How does a small helical protein grip a surface where oily side chains lie among charged ones? That was the problem posed by this site on an RNA polymerase sigma factor 70 region 4 type 2 domain-containing protein from a Chloroflexota bacterium. Covering its leucines and aromatic rings meant also accommodating nearby arginines and carboxylates, which are costly to bury without partners.

The target sequence was: MKAAVADANRSAIEALYRTHGDRIWRAAWAFAHDPDVASDAVAEAFAQALARGDAIPSPAAWIWRAVFRIAGGMLQERRRLVRLSHGGSYEMTEVDQELVWALQRLPPHQRATLILFYYADRPINEIADILQSSSIAVRVNLSRGRKRLRLILENRCD

The starting minibinder, 89 residues long, was: DLRERFIELKNRIVEKKRRGEISDEDFDDQVVILIIFLGLFYGPPSGSDEEDLERYQKMLEKHFDEASFKDEELKKLVKELIKELKKYR

Backbone model:
């Protein structure tokens, strides 16, 4: 019984990777603006899903949530290491594309909300489930994220 | 190059906003269009994503129809860029 459920879960997760993995990777890249973070976060999210022995009720939402959580943690750890290392070798890869730079200036929750809604084309109720929030809070964060993005873009000197 | 056209479009929208030629509300609508284009141009190539490309084109058309463009030349640029995406299916 448990072995059959674990096998079914494994098959569902593997199918999700084949059908949606590239889209999930694209969103992780847009969130982190770092292809190594994106690849590592996606790989770790799927590894964590596969390591469960039981069915995941909403595997796509679970994977999306895990990817943003893991990517966010990796970015936060990089910032912590730079702070601790006075002469560290960490190099801020400044992406010359102004829009991506501005997205990176957003608080992580607002950035994830914008990326899920506009970039990944996910409906608001699914975003609420992914981010463990409400539909109202998602709409508020969309509005606040757009406003903050506007202010950043309006004031940046190129 | 389609990416170069996107960068030119983004630069023009941002510059017009900085000069006060686009309202806050219109800029926010236009930035939505830029975010969708970002997804199309800067993610990994996907050979399996014809359904995704069609979805993004429909999103772009919807937001283009809903957005206000006071500058007719800018509006034409956006429309042409959306049209060019259909050639990459």
């Amino acid at each position: 019984m448990k072995a059959a459920v674990a096998d079914a879960n494994r098959s569902a997760i593997e199918a999700l990777y084949r059908t949606h993995g590239d889209r999930i990777w694209r969103a992780a890249w847009a969130f982190a603006h770092d292809p190594d973070v994106a690849s590592d976060a996606v790989a770790e999210a799927f590894a964590q899903a596969l390591a469960r022995g039981d069915a995941i009720p909403s595997p796509a939402a679970w994977i999306w949530r895990a990817v943003f959580r893991i990517a966010g943690g990796m970015l936060q750890e990089r910032r912590r290491l730079v702070r601790l290392s006075h002469g560290g070798s960490y190099e801020m890869t400044e992406v010359d594309q102004e829009l991506v730079w501005a997205l990176q200036r957003l608080p992580p929750h607002q950035r994830a909300t914008l990326i899920l809604f506009y970039y990944a084309d996910r409906p608001i109720n699914e975003i609420a489930d992914i981010l463990q929030s409400s539909s109202i809070a998602v709409r508020v964060n969309l509005s606040r994220g757009r406003k903050r993005l506007r202010l950043i873009l309006e004031n940046r000197c190129d | 190059d389609l990416r170069e056209r996107f960068i030119e479009l983004k630069n023009r929208i941002v510059e017009k906003k900085r000069r006060g030629e686009i309202s806050d509300e219109d800029f926010d609508d236009q930035v939505v269009i830029l975010i969708i284009f970002l997804g199309l141009f800067y993610g990994p190539p996907s050979g399996s994503d014809e359904e995704d490309l069609e979805r993004y084109q429909k999103m772009l058309e919807k937001h283009f129809d809903e957005a206000s463009f006071k500058d007719e030349e800018l509006k034409k640029l956006v429309k042409e860029l959306i049209k060019e995406l259909k050639k990459y299916r």

Binder helix 2 lay across the target's L99, Y118 and L149, while helix 1 reached the target's E98 and E154, and helix 3 its R23 and Y119. All structures and binding changes came from computation, and none was checked by experiment. Each mutant was made from the best binder so far, the template. Throughout, mutated residues belong to the binder and their contact partners to the target.

## Mutant 1: D28Y+P44S

D28 lay against the target's R146 and formed a salt bridge with R150, while P44 rested on W25 and R26. The mutant scored far below the starting design and could not be placed reliably on the target. Losing the charge pair was a plausible cause, though losing proline may also have loosened the loop.

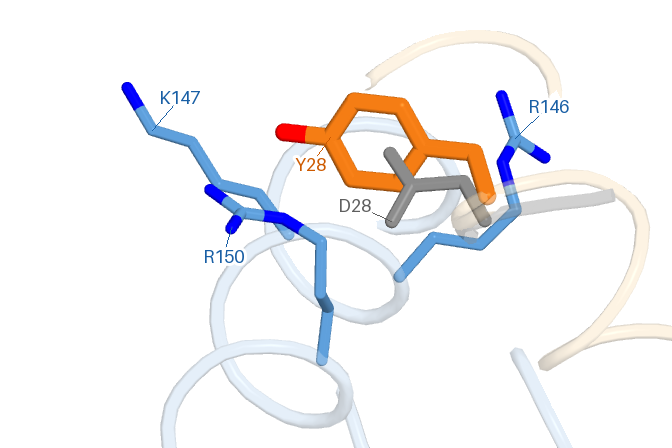
D28Y beside target R146, K147 and R150, with the old side chain gray, the new one orange and target residues blue. These views use one predicted model apiece and draw its polar contacts as dashes; the text follows the consensus of the predictions, so the two can differ.

## Mutant 2: V31A+R55K

V31 touched the target's L149, and R55 paired with D121, close to the like-charged R23. This pair was predicted to bind worse. Alanine hardly reached L149, and lysine lost the salt bridge while staying near R23, so either shorter side chain could have been responsible.

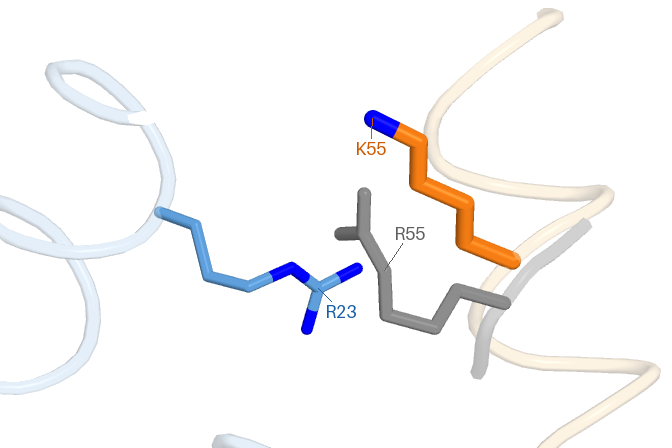
R55K near target R23, with the old binder laid onto the new pose.

## Mutant 3: V31Y+I35M

Both V31 and I35 leaned on the target's L149. By the model, the mutant was far less likely to bind, and no dependable arrangement emerged. Perhaps a tyrosine ring was too large for a space that suited valine.

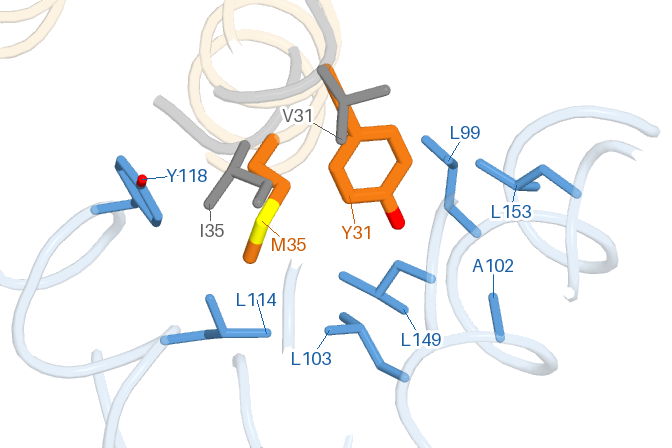
V31Y and I35M among target residues including L99, L103, Y118 and L149.

## Mutant 4: D28P+Y56W

D28 paired with the target's R150, and Y56 lay on Y119, hydrogen bonding to its backbone. The mutations were predicted to be very harmful, leaving the binder's position uncertain. Proline removed a charge and probably distorted helix 2, though tryptophan's bulk may have contributed.

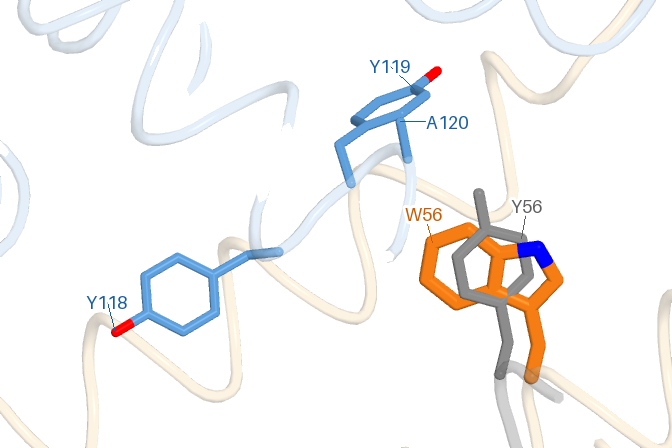
Y56W near target Y118, Y119 and A120, with the mutant laid onto the template's pose.

## Mutant 5: L38Q+G39M

L38 contacted the target's L99 and V100, while G39 only grazed Y119. This combination was predicted to bind better and became the template. Q38 kept both of leucine's partners, and M39 reached the target's A27, A30 and Y119. Methionine likely filled a space that glycine had left empty, and it also favors a helix more.

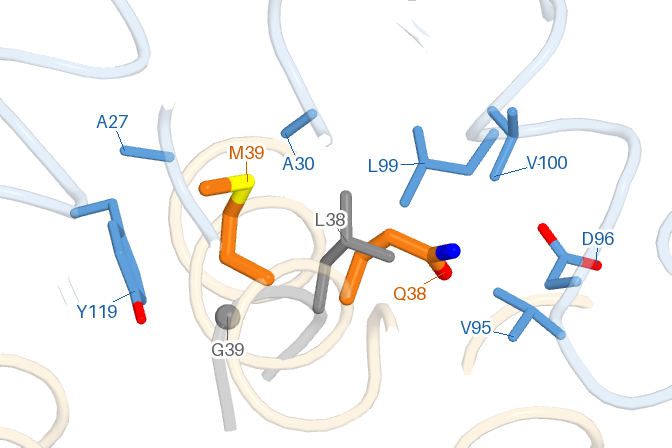
L38Q and G39M with target residues including A27, A30, L99, V100 and Y119.

## Mutant 6: F6D+R55Y

F6 brushed the target's L99, and R55 now lay against R23. The pair scored far below the new template. Y55 still touched R23, but D6 found no lasting partner, and binder R18 lost its salt bridge to target E98. Replacing a hydrophobic ring with a charge may have unsettled helix 1.

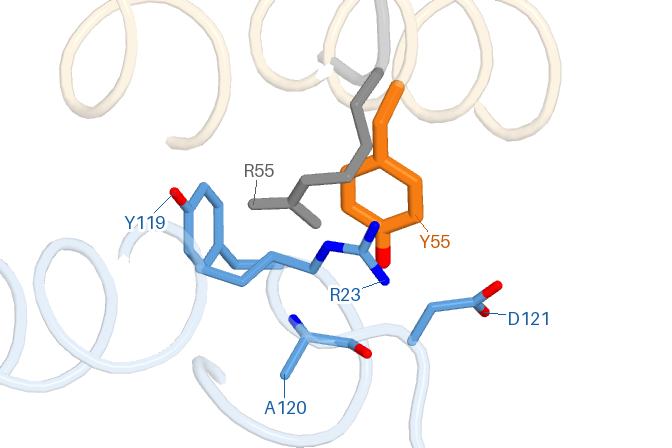
R55Y near target R23, Y119, A120 and D121, with the old binder laid onto the new pose.

## Mutant 7: D24L+R55W

D24 formed a salt bridge with the target's R150, and R55 adjoined R23. These mutations were predicted to destabilize the complex greatly. Tryptophan added contacts with Y119, A120 and D121, but leucine could only rest against R150, and binder R18 lost polar links. Those losses apparently outweighed the added surface.

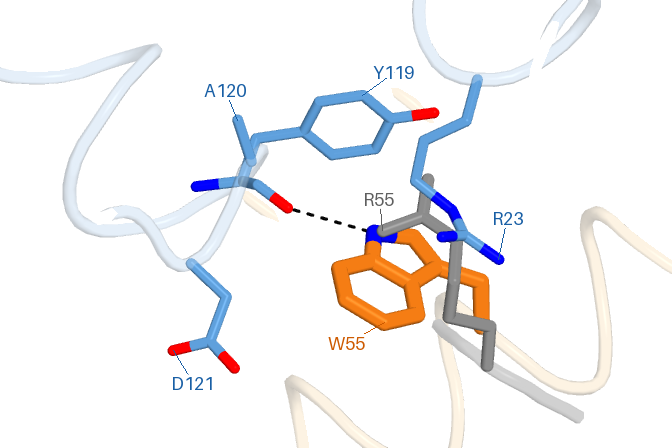
R55W with target R23, Y119, A120 and D121, the old binder superimposed on the new pose.

## Mutant 8: E15K+S46H

E15 had no regular partner, and S46 just skimmed the target's D22 and R26. Predicted binding was much worse. H46 gained a hydrogen bond to D22, while binder R18 exchanged its links to target E98 and L153 for C157. The contacts did not readily explain so large a drop.

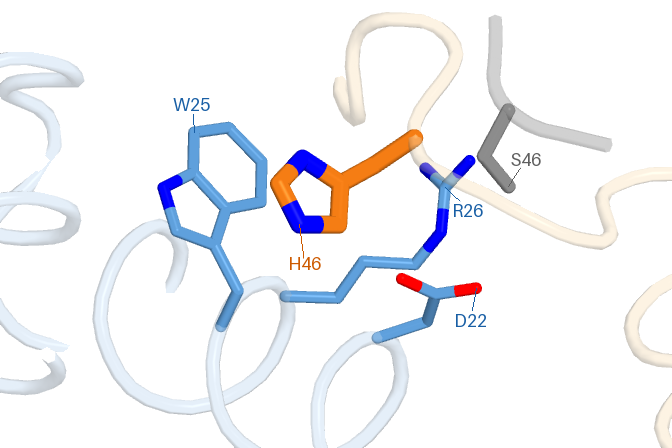
S46H beside target D22, W25 and R26.

## Mutant 9: F27V+L34E+D52G

F27 covered the target's R150 and L153, L34 lightly touched L99, and D52 paired with R23. The model found this mutant far less likely to bind and gave it no trustworthy placement. The lost ring, a charge near leucine and a glycine within a helix were all plausible culprits.

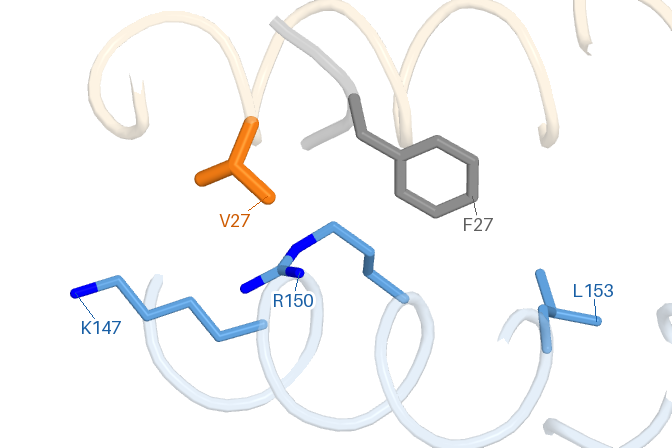
F27V beside target K147, R150 and L153.

## Mutant 10: F6Y+V32K+I35M

F6 grazed the target's L99, V32 touched Y118 and R146, and I35 met L149. Together the mutations were predicted to stabilize the complex, and all were carried forward. Y6 stayed peripheral, K32 lay on Y118, and M35 reached L103 and Y118. Long, flexible chains may have fitted better around that ring. Since I35M was acceptable here, suspicion in mutant 3 fell more on V31Y.

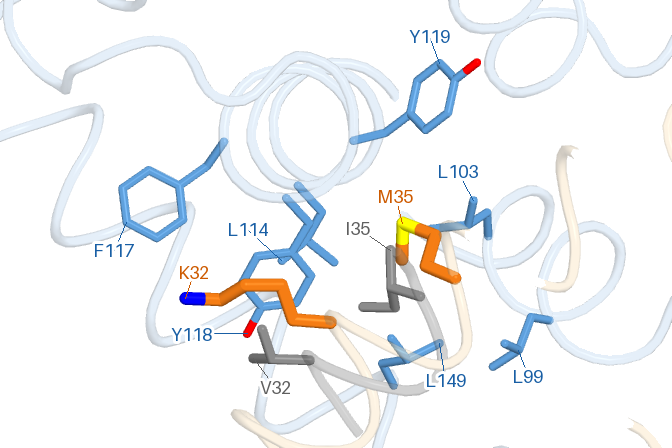
V32K and I35M among target residues including L103, Y118 and L149.

## Mutant 11: K17L+Q38F+Y56V

In this template, K17 paired with the target's E154, Q38 hydrogen bonded to the D96 backbone, and Y56 did so to D22 and Y119. The mutant was predicted to bind far worse. L17 and F38 gained nonpolar contacts, but those polar links vanished and V56 lost touch with the target. Extra hydrophobic surface seemed a poor substitute.

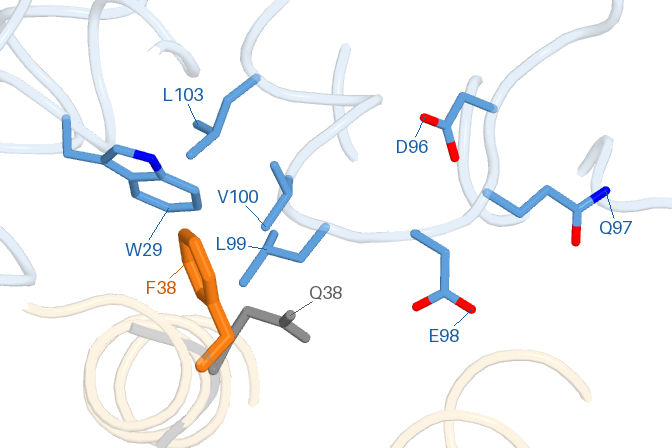
Q38F among target residues including W29, D96, L99, V100 and L103.

## Mutant 12: L34I+L40M

L34 and L40 made only glancing contact with the target's L99 and R26, respectively. The result scored far below the template. Both replacements remained marginal, while binder Q38 and S46 lost hydrogen bonds. Local contacts offered little explanation, although packing within the binder may have shifted.

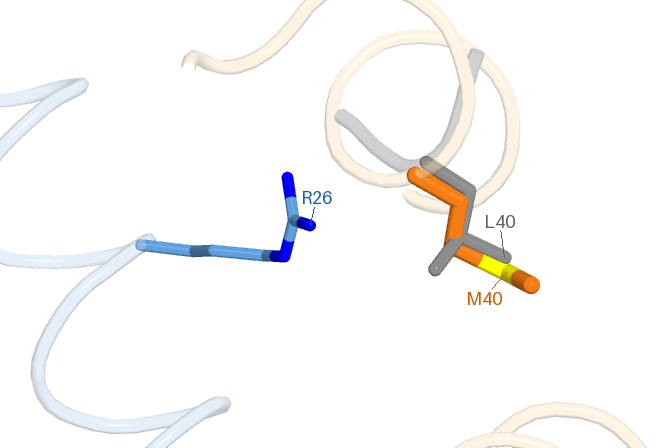
L40M beside target R26.

## Mutant 13: K17R+Q38L+D52N

K17 paired with the target's E154, Q38 bonded to the D96 backbone, and D52 sat against the like-charged D22. The set was predicted to be harmless but no improvement, so the template stayed. R17 preserved the salt bridge, L38 touched Q97, L99 and V100, and N52 remained on D22. Tolerance for restoring leucine hinted that G39M had mattered more in mutant 5.

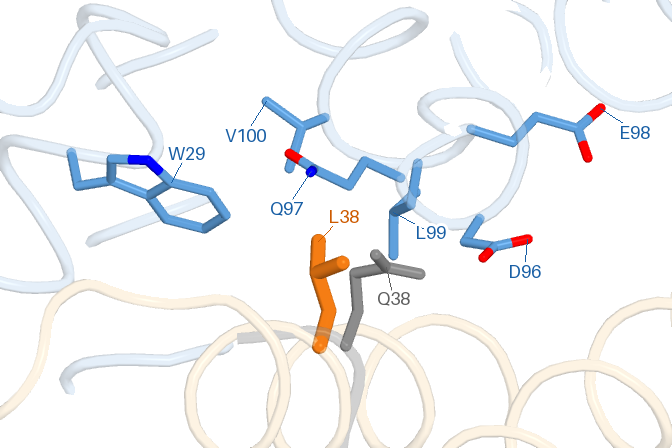
Q38L with target residues including D96, Q97, L99 and V100.

## Mutant 14: K10E+V14A+D28S

K10 and D28 formed salt bridges with the target's E98 and R150, and V14 just reached L153. The mutations were predicted to destabilize the complex severely, and no reliable docking remained. Removing both charge pairs, with a carboxylate now facing E98, was a likely cause.

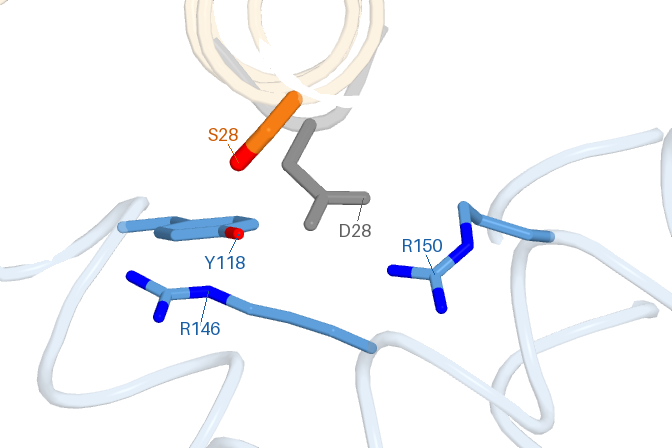
D28S near target Y118, R146 and R150, with the mutant laid onto the template's pose.

## Mutant 15: D52E+Y56D

D52 lay against the target's D22, and Y56 hydrogen bonded to D22 and Y119. By the model, this mutant was more likely to bind, and it became the template. E52 hydrogen bonded to the backbone of G21, D22 and R23, while D56 kept a bond to Y119 and paired with R23. Glutamate's extra reach probably let it engage backbone amides despite the nearby negative charge, with aspartate complementing the arginine.

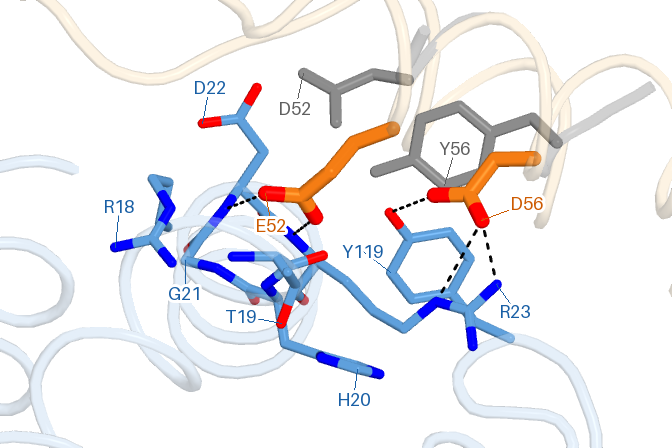
D52E and Y56D with target residues including G21, D22, R23 and Y119.

## Mutant 16: V14I+Y42M+E52Q

V14 touched the target's L153, Y42 lay on W29 and bonded to E98, and E52 held the backbone around D22. The mutant scored about level with the template and was not kept. I14 added R156, M42 traded E98 for W25, and Q52 still bonded to backbone. That suggested hydrogen bonding mattered more than charge at position 52.

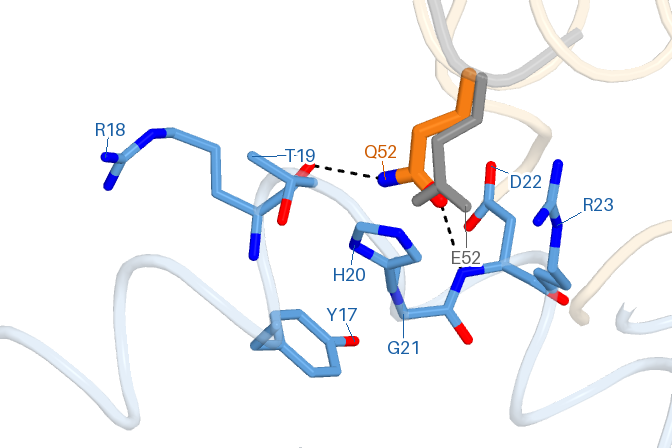
E52Q beside target residues Y17 through R23.

## Mutant 17: V31I+Y42M

V31 sat against the target's L99 and L153, and Y42 against W29 and E98. Predicted binding was essentially unchanged, and the template stood. Isoleucine kept valine's partners, suggesting room for modest growth, and methionine's contact with W25 may have offset the lost E98 bond.

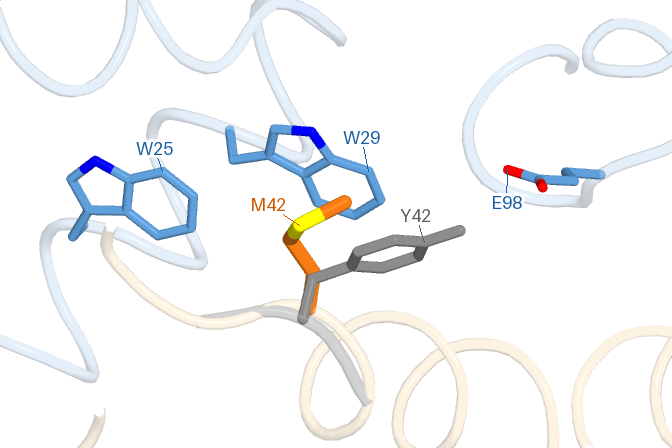
Y42M with target W25, W29 and E98.

## Mutant 18: R3F+Y42M

Both R3 and Y42 engaged the target's E98, through a salt bridge and a hydrogen bond respectively. The pair was predicted to be roughly neutral and was not adopted. F3 merely rested on E98, while M42 retained W29 and a backbone hydrogen bond to R26. Those polar links to E98 therefore appeared dispensable.

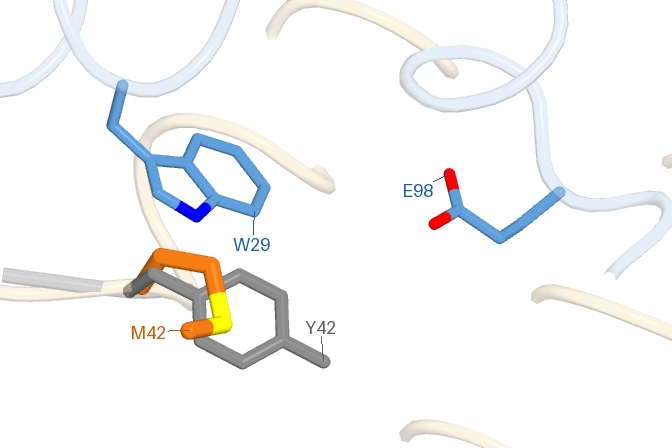
Y42M beside target W29 and E98.

## What the predictions favored

The best design was mutant 15, which carried F6Y+V32K+I35M+L38Q+G39M+D52E+Y56D. It had a confidently modelled interface and was predicted to bind far better than the start.

Its sequence was: DLRERYIELKNRIVEKKRRGEISDEDFDDQVKILMIFQMLFYGPPSGSDEEELERDQKMLEKHFDEASFKDEELKKLVKELIKELKKYR

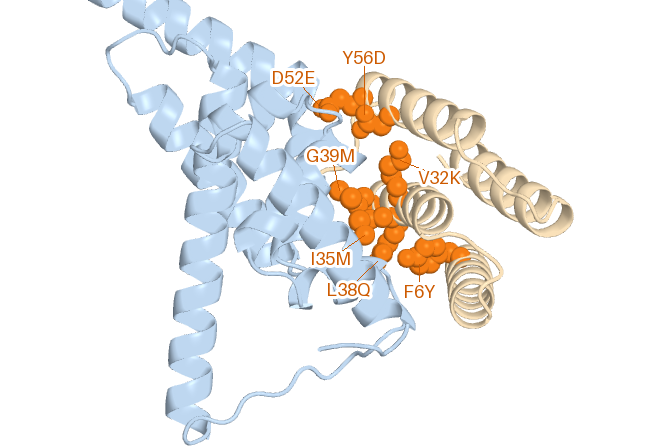
The whole final complex, with the target pale blue, the binder pale orange and side chains that differ from the start as orange spheres.

The predictions favored a largely hydrophobic center on binder helix 2. That meant F27 on the target's R150 and L153, valine or isoleucine at 31, K32 and I36 along target Y118, and methionines at 35 and 39 reaching target L103 and A30. Binder position 38 accepted glutamine or leucine, and 42 accepted tyrosine or methionine against target W29.

Around that center, they favored matched polar groups: binder D24 and D28 facing target R150, K17 facing target E154, glutamate or glutamine at 52 for the backbone around target D22, and D56 for target R23 and Y119.

They disfavored mutants that removed the binder's acids at 24 or 28, put alanine or tyrosine at 31, replaced R55 or L34, or exchanged polar partners for hydrophobic bulk. Because mutations always came in groups, each of these single-position preferences remained an inference.